# Reshaping a minibinder against spermidine N1-acetyltransferase

The starting design is a 77-residue minibinder with three strands and two helices. Its target is spermidine N1-acetyltransferase from Betaproteobacteria.

Target: MHAFHRLAPPLPAANYDLVAVLNREYHSTIDKSRALHWVVRTPHGEPWGLLSLTDISLQHKRAEVLLGVLPGAPFGLTTAAMLMLFQFYFRAMKFNKLYSLVFADNRHSLRGTLHLGFKQEGLLRKHTFDPLTHGHVDVVQTGLLADEAFSLSNTRLMHRLLKNQTNARQGAGQAGG

Starting design: MEDVRAEVKEDGTIELISEDGKIILENIPVDKNKPYDEGSKKALEKLEKRLRESLKKHPKDPNLQKLLQKVQILLSQ

In silico complex, binder last:
Amino acid sequence: MHAFHRLAPPLPAANYDLVAVLNREYHSTIDKSRALHWVVRTPHGEPWGLLSLTDISLQHKRAEVLLGVLPGAPFGLTTAAMLMLFQFYFRAMKFNKLYSLVFADNRHSLRGTLHLGFKQEGLLRKHTFDPLTHGHVDVVQTGLLADEAFSLSNTRLMHRLLKNQTNARQGAGQAGG
Amino acid sequence: MEDVRAEVKEDGTIELISEDGKIILENIPVDKNKPYDEGSKKALEKLEKRLRESLKKHPKDPNLQKLLQKVQILLSQ
């Protein structure tokens, strides 16, 4: 999807039929494919990442989650952000299913996704073009249901991550003093 | 451990609250008829800057490139 801006300058407005088609593919109606975005930041205001829900379907109560963070983010930040999103997504929005697509060779991300309770649902062969390798890569599709998101394991993980963040903040303050 | 909770704000922002600190998921409105507020725009601009600097150190990281592209699209709206 985002590869279009790499290939050419912005499409001219006079060719609005092509632009309108591309915009409809990105921004269909609010009830079919609208997205929600969050900046992930610490209390000091430093931004570490972007968390998105995409392909939102009100009819089917499902969406895709995307999370990207900078290297060097505090340990457990990505996991904490995902657990926070589960509260909004499953309890406030009352949606049924959250899914995530992970490159098959990204073992670290896949392990973390499965650790949060997502289940592997399929392998999408040569699903995504990777411009860095100039080849298509396999993608693992995973899904998480509402009753899987608040397991005892995830609750314990949330508490552990908050304890570690407290210790890191205290240690950073002492190192800074 | 009842002192750890996540709150969903009226504007869609999510805060994880404990006596020790907060993590904030700051909502970015996608309504084309409403401008970004200053806080959201500044956060995205700062994230973009940090991503550009990180890419100088890790130029072949596909996750960083994808994240930068997403941030730039949001900033262009």
């Amino acid at each position: 999807m985002h590869a279009f801006h790499r290939l050419a300058p912005p499409l001219p407005a006079a060719n609005y039929d092509l632009v309108a088609v591309l915009n409809r593919e990105y921004h269909s109606t609010i009830d079919k494919s609208r997205a929600l975005h969050w900046v992930v930041r610490t209390p000091h205001g430093e931004p570490w990442g972007l968390l998105s829900l995409t392909d939102i379907s009100l009819q089917h109560k499902r969406a895709e989650v995307l999370l990207g963070v900078l290297p060097g983010a505090p340990f457990g930040l990505t996991t904490a952000a995902m657990l926070m999103l589960f509260q909004f997504y499953f309890r406030a929005m009352k949606f049924n299913k959250l899914y995530s697509l992970v490159f098959a060779d990204n073992r670290h991300s896949l392990r973390g996704t499965l650790h949060l309770g997502f289940k592997q649902e399929g392998l999408l062969r040569k699903h995504t073009f990777d411009p860095l390798t100039h080849g298509h890569v396999d993608v693992v599709q995973t899904g998480l249901l509402a009753d899987e998101a608040f397991s005892l394991s995830n609750t314990r993980l949330m508490h552990r991550l908050l304890k570690n963040q407290t210790n890191a903040r205290q240690g950073a303050g002492q190192a800074g003093g | 451990m009842e002192d750890v909770r996540a709150e969903v704000k009226e504007d869609g922002t999510i805060e994880l609250i404990s006596e020790d600190g907060k993590i904030i998921l700051e909502n970015i409105p996608v309504d084309k008829n409403k401008p970004y507020d200053e806080g959201s725009k500044k956060a995205l601009e700062k994230l973009e800057k940090r991503l550009r600097e990180s890419l100088k150190k890790h130029p072949k990281d596909p996750n960083l490139q994808k994240l930068l592209q997403k941030v730039q699209i949001l900033l262009s709206q």

The binder's third strand pairs with the target strand running from H37 to R41. Its sheet covers the target's W38, M84 and F88, while its helices lie across the target's P47, L50 and L70. All structures and outcomes here are computed, with binding judged from predicted interfaces and never measured. Each variant is built on the best design so far and compared with it.

## The paired strand and its surroundings

Together, I24E and L47V are predicted to be harmful. Binder I24 forms backbone hydrogen bonds with target R41, and binder L47 rests on target P47, G49 and L70. The variant has no reliable placement on the target, so the new charge and the shorter side chain cannot be judged separately.

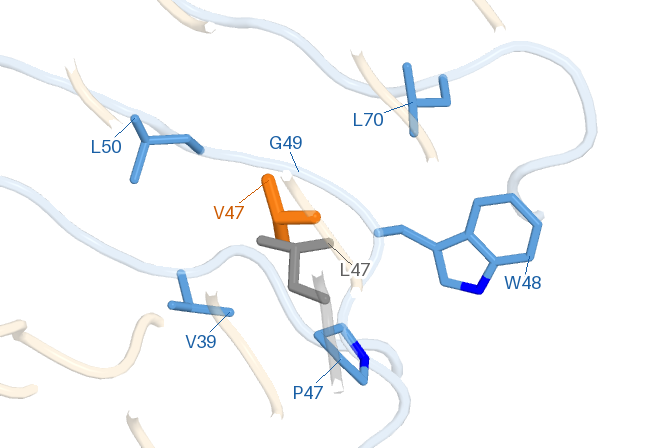
L47V beside target P47, G49 and L70, with the old side chain gray, the new one orange and the target's residues blue. Here and below, any dashes link polar atoms that lie close in one sampled model; the description keeps to bonds found in a majority of the models.

L64I, in the second helix, is predicted to be harmless. The pose shifts, but isoleucine meets target P71 just as leucine does, suggesting that either shape serves. With no gain, the change is not kept.

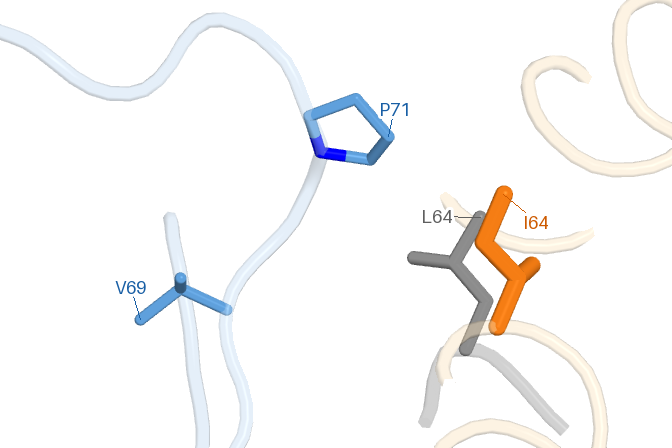
L64I near target V69 and P71.

The loop change D20Q is predicted to be harmful. The binder's aspartate hydrogen-bonds to target T166, and its backbone to target R169. With the longer, neutral glutamine, no dependable pose emerges, so the aspartate may help steady this arrangement.

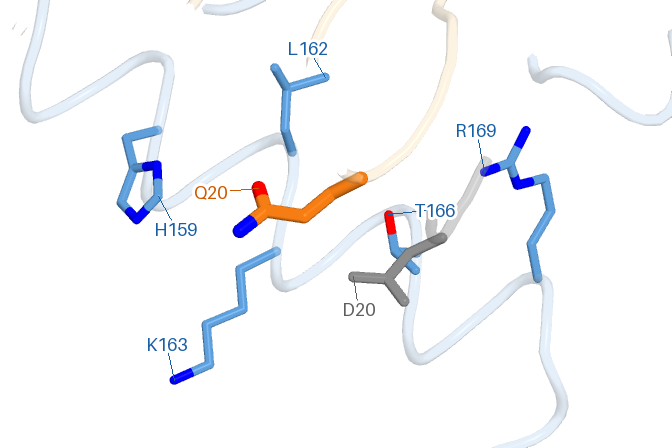
D20Q near target L162, T166 and R169.

N27L, in the third strand, is predicted to be very helpful. Asparagine only grazes target H37 and W38, whereas leucine settles among target W38, V40, L51 and M84. The pose shifts, and binder L25 leaves target W38 and gains target T42 and L77. This oily pocket probably suits leucine far better than a polar amide. The change is carried forward.

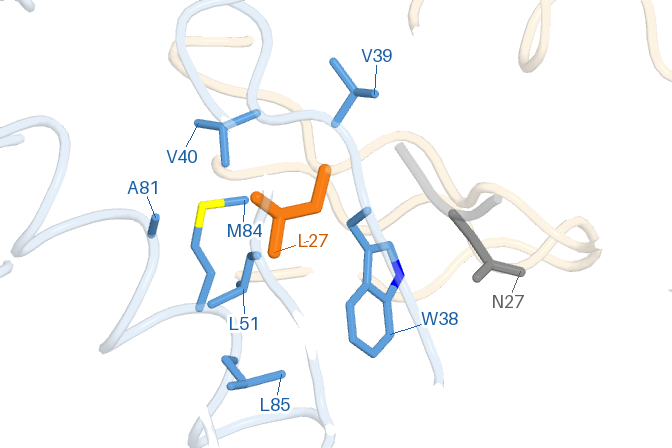
N27L among target W38, V40, L51 and M84, with the old binder laid onto the new pose.

The pair S18I and D20E is predicted to be harmful. Isoleucine, in the second strand, reaches target L162, which serine hardly meets. Binder position 20 now lacks a lasting contact with either acid. The pose moves and binder I24 loses target Q165, but neither change can be singled out as the cause.

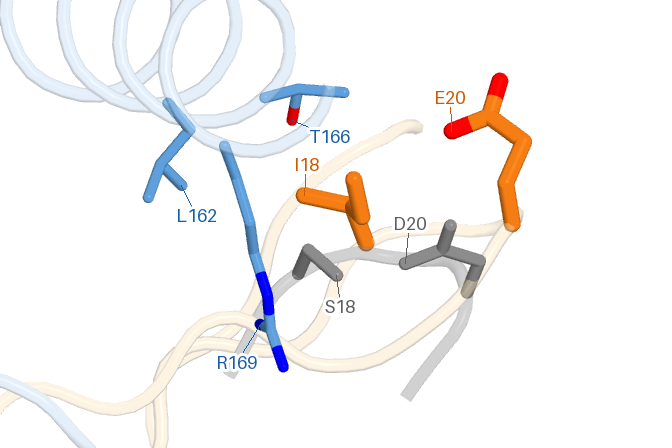
S18I and D20E near target L162, T166 and R169.

## The helices and the outer loop

Combining R5Y with L47Y is predicted to be harmful. Binder Y5, in the first strand, gains target M158 and a backbone hydrogen bond to target Q87. Binder Y47 extends beyond leucine's footprint to target W48 and L50 and hydrogen-bonds to the backbone of target G68. Meanwhile, binder L67 loses target L50. The added bulk may displace existing packing, though either tyrosine could be responsible.

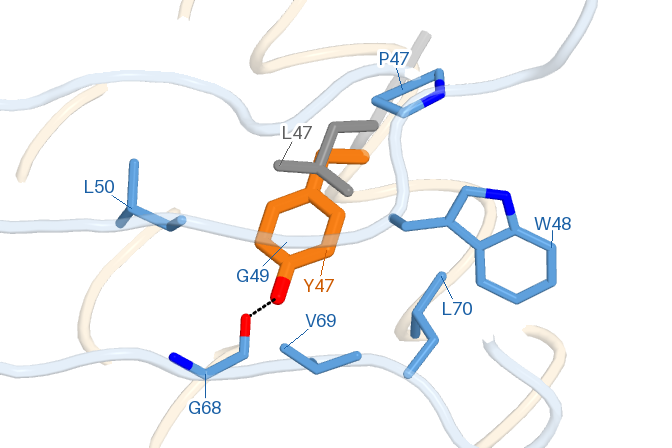
L47Y against target P47, W48, L50, G68 and L70.

For N33D, the predicted effect is neutral. The loop asparagine only brushes target R34, and aspartate forms no lasting contact despite its complementary charge. N33 stays.

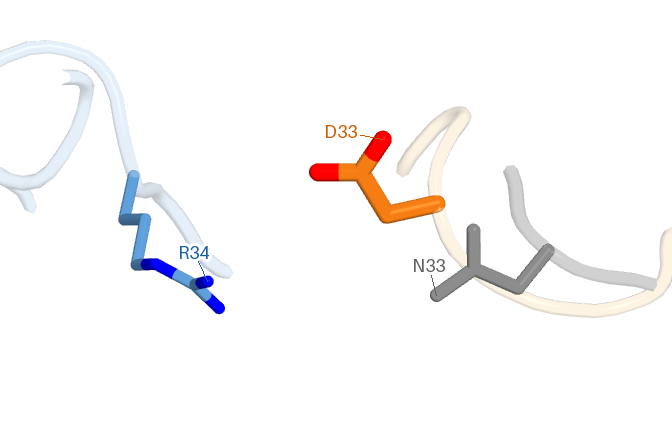
N33D near target R34.

K70R is predicted to be helpful. Arginine keeps lysine's packing against target L50 and adds a hydrogen bond to target S52. Its broad guanidinium group plausibly reaches a polar partner that lysine misses from the second helix. This variant becomes the best design so far.

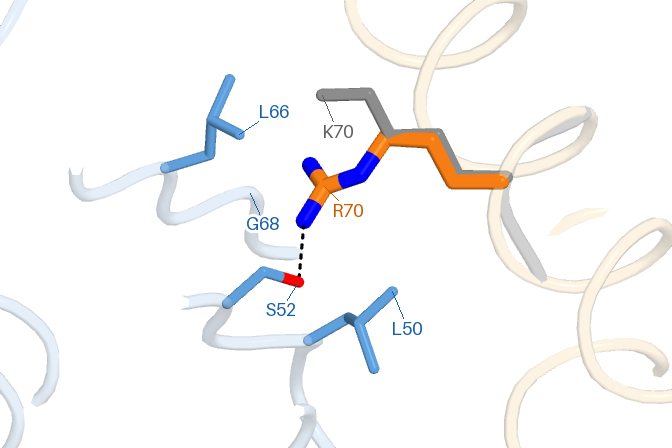
K70R beside target L50, S52, L66 and G68.

Further along that helix, I73S is predicted to be harmless. Neither side chain holds a contact with the target, which may explain the tolerance even though the pose shifts. The change is not adopted.

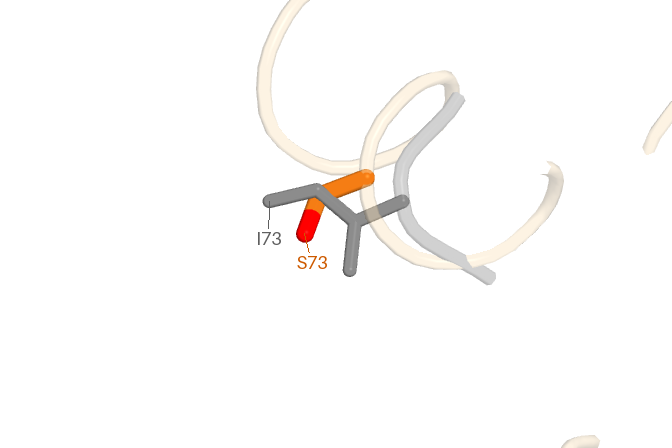
I73S, with no target residue close enough to be drawn.

L51W, in the first helix, is predicted to be very harmful. Leucine touches target L70, and tryptophan adds target L50 and G68. However, the pose shifts, and neighboring binder R50 loses its packing on target E46 and P47 and its hydrogen bond to the P47 backbone. The large ring seems to pry the helix out of place.

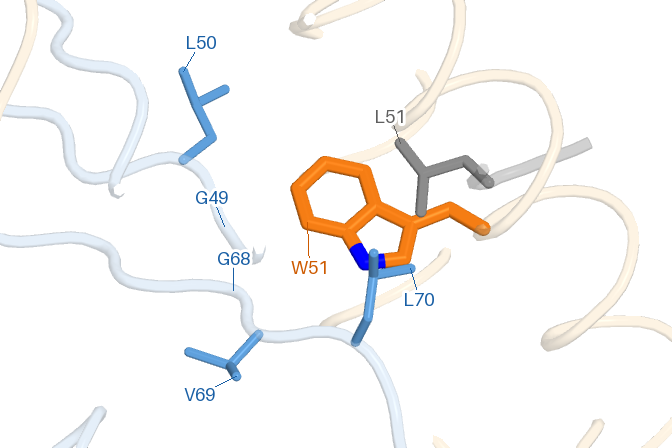
L51W against target L50, G68 and L70.

## The sheet's hydrophobic face

L27M with D31E is predicted to be harmless. Flexible methionine retains leucine's pocket contacts and also reaches target A81. In the loop, binder D31 lies near the like-charged target E25, while glutamate has no steady partner. The pair brings no net gain and is set aside.

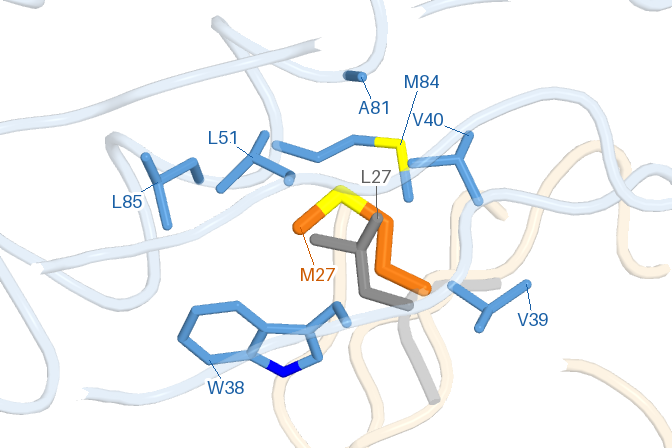
L27M among target W38, V40, L51, A81 and M84.

In the first strand, A6I is predicted to be helpful. Both residues touch target M84 and Q87, and alanine's backbone hydrogen bond to Q87 disappears, so the contacts alone do not explain the gain. A β-branched side chain may cover the helix surface more fully or stabilize the strand. I6 joins the best design so far.

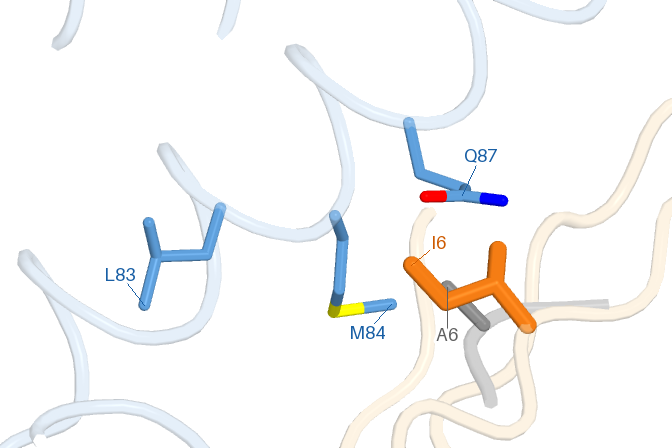
A6I beside target L83, M84 and Q87.

L27I is predicted to be harmful. Isoleucine keeps target W38, V40 and M84 but loses target L51, which both leucine and methionine reach. Branching close to the backbone probably leaves the pocket's depth unfilled.

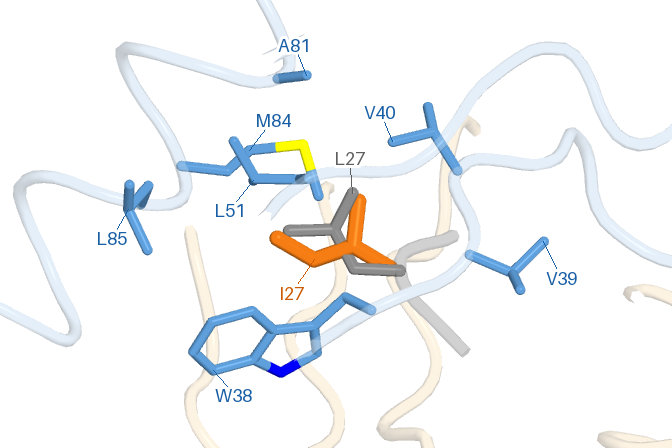
L27I among target W38, V40, L51 and M84.

## The first helix and first strand

L47E is predicted to be severely harmful. Leucine's contacts with target P47, G49 and L70 vanish, the pose shifts, and binder L44 and K46 lose target V39 and P47, respectively. A carboxylate is costly to bury on a nonpolar surface, which likely dislodges the helix.

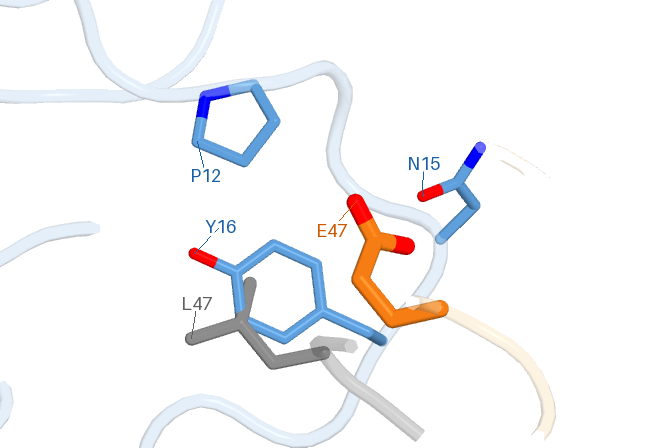
L47E with target P12, N15 and Y16, the old binder laid onto the new pose.

D3E together with L47P is also predicted to be very harmful. Binder position 3 loses its hydrogen bond to target H159, and proline keeps target P47 and L70 but misses G49 as the pose moves. Proline tends to disrupt helices, making it a plausible cause, although the two changes are not tested apart.

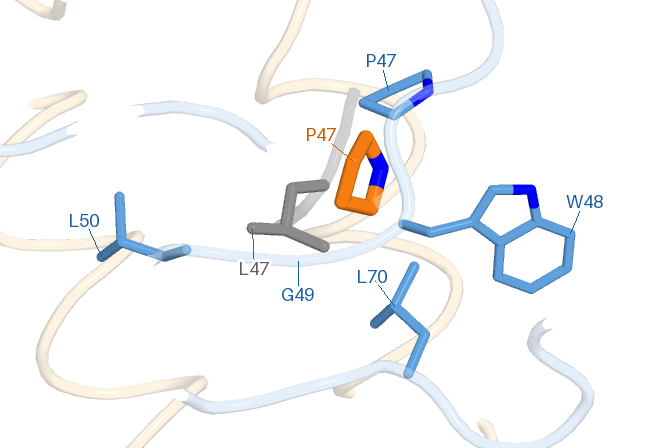
L47P near target P47, G49 and L70.

I6T makes little predicted difference. Threonine keeps target M84 and gives up target Q87, which binder V4 picks up. Since threonine is also β-branched, that shape may matter more here than a fully hydrophobic side chain. I6 remains.

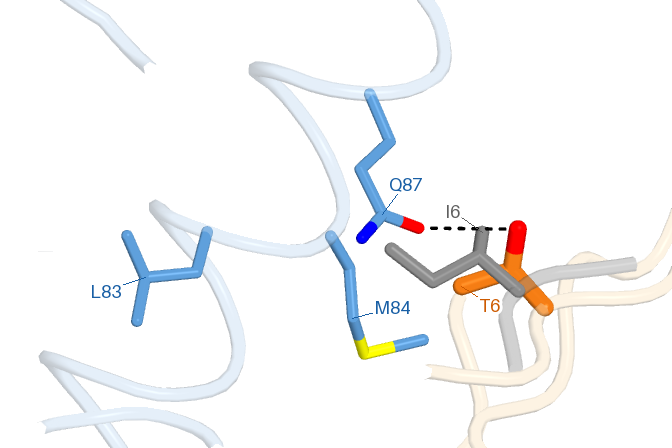
I6T beside target L83, M84 and Q87.

K32G and A43L together are predicted to be helpful. The loop lysine scarcely reaches target E25, and glycine makes no lasting contact. In the first helix, alanine by now only skims target V39 and P47, while leucine packs against both and against target R41. Filling that gap is an appealing explanation, but a more flexible loop could contribute too. Both changes are kept.

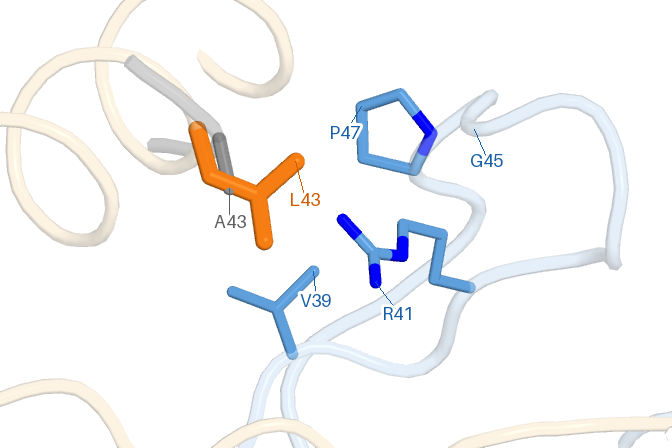
A43L among target V39, R41, G45 and P47.

## What the target favors

The best design overall carries A6I, N27L, K32G, A43L and K70R. Its interface is confidently modelled, and its predicted binding is far better than the starting design's.

Final design: MEDVRIEVKEDGTIELISEDGKIILELIPVDGNKPYDEGSKKLLEKLEKRLRESLKKHPKDPNLQKLLQRVQILLSQ

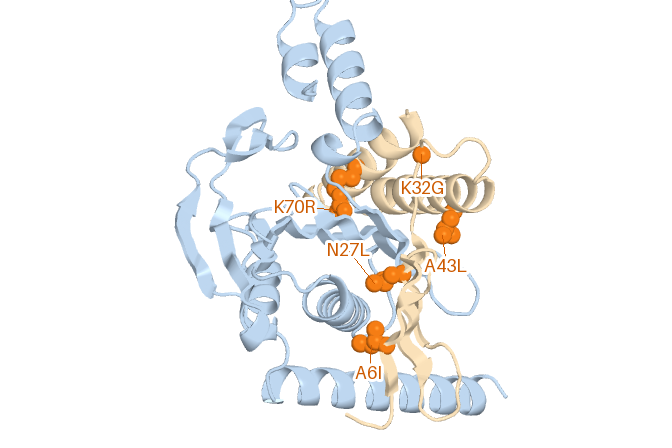
The whole final complex, with the target pale blue, the binder pale orange and the side chains that differ from the start as orange spheres.

The predictions favor a paired strand backed by hydrophobic packing. The pairing has slid from its starting register, so that binder E26, I28 and V30 now form backbone hydrogen bonds with target R41, V39 and H37. Binder position 27 needs a nonpolar side chain that reaches target L51 in the pocket beside W38, V40 and M84. Leucine fits, and methionine appears acceptable. At binder position 6, β-branched isoleucine or threonine suits the surface at target M84.

On the helical side, the predictions favor leucine at binder positions 47 and 51, against target L70, and probably at 43, beside target V39 and P47. They also favor arginine at binder position 70, hydrogen-bonded to target S52, and designs that preserve binder R50's hold on target E46 and P47.

The choices to avoid are asparagine or isoleucine at binder position 27, glutamate and probably proline at 47, and tryptophan at 51. A larger side chain can touch more of this target and still lower predicted binding, apparently by disturbing the contacts around it.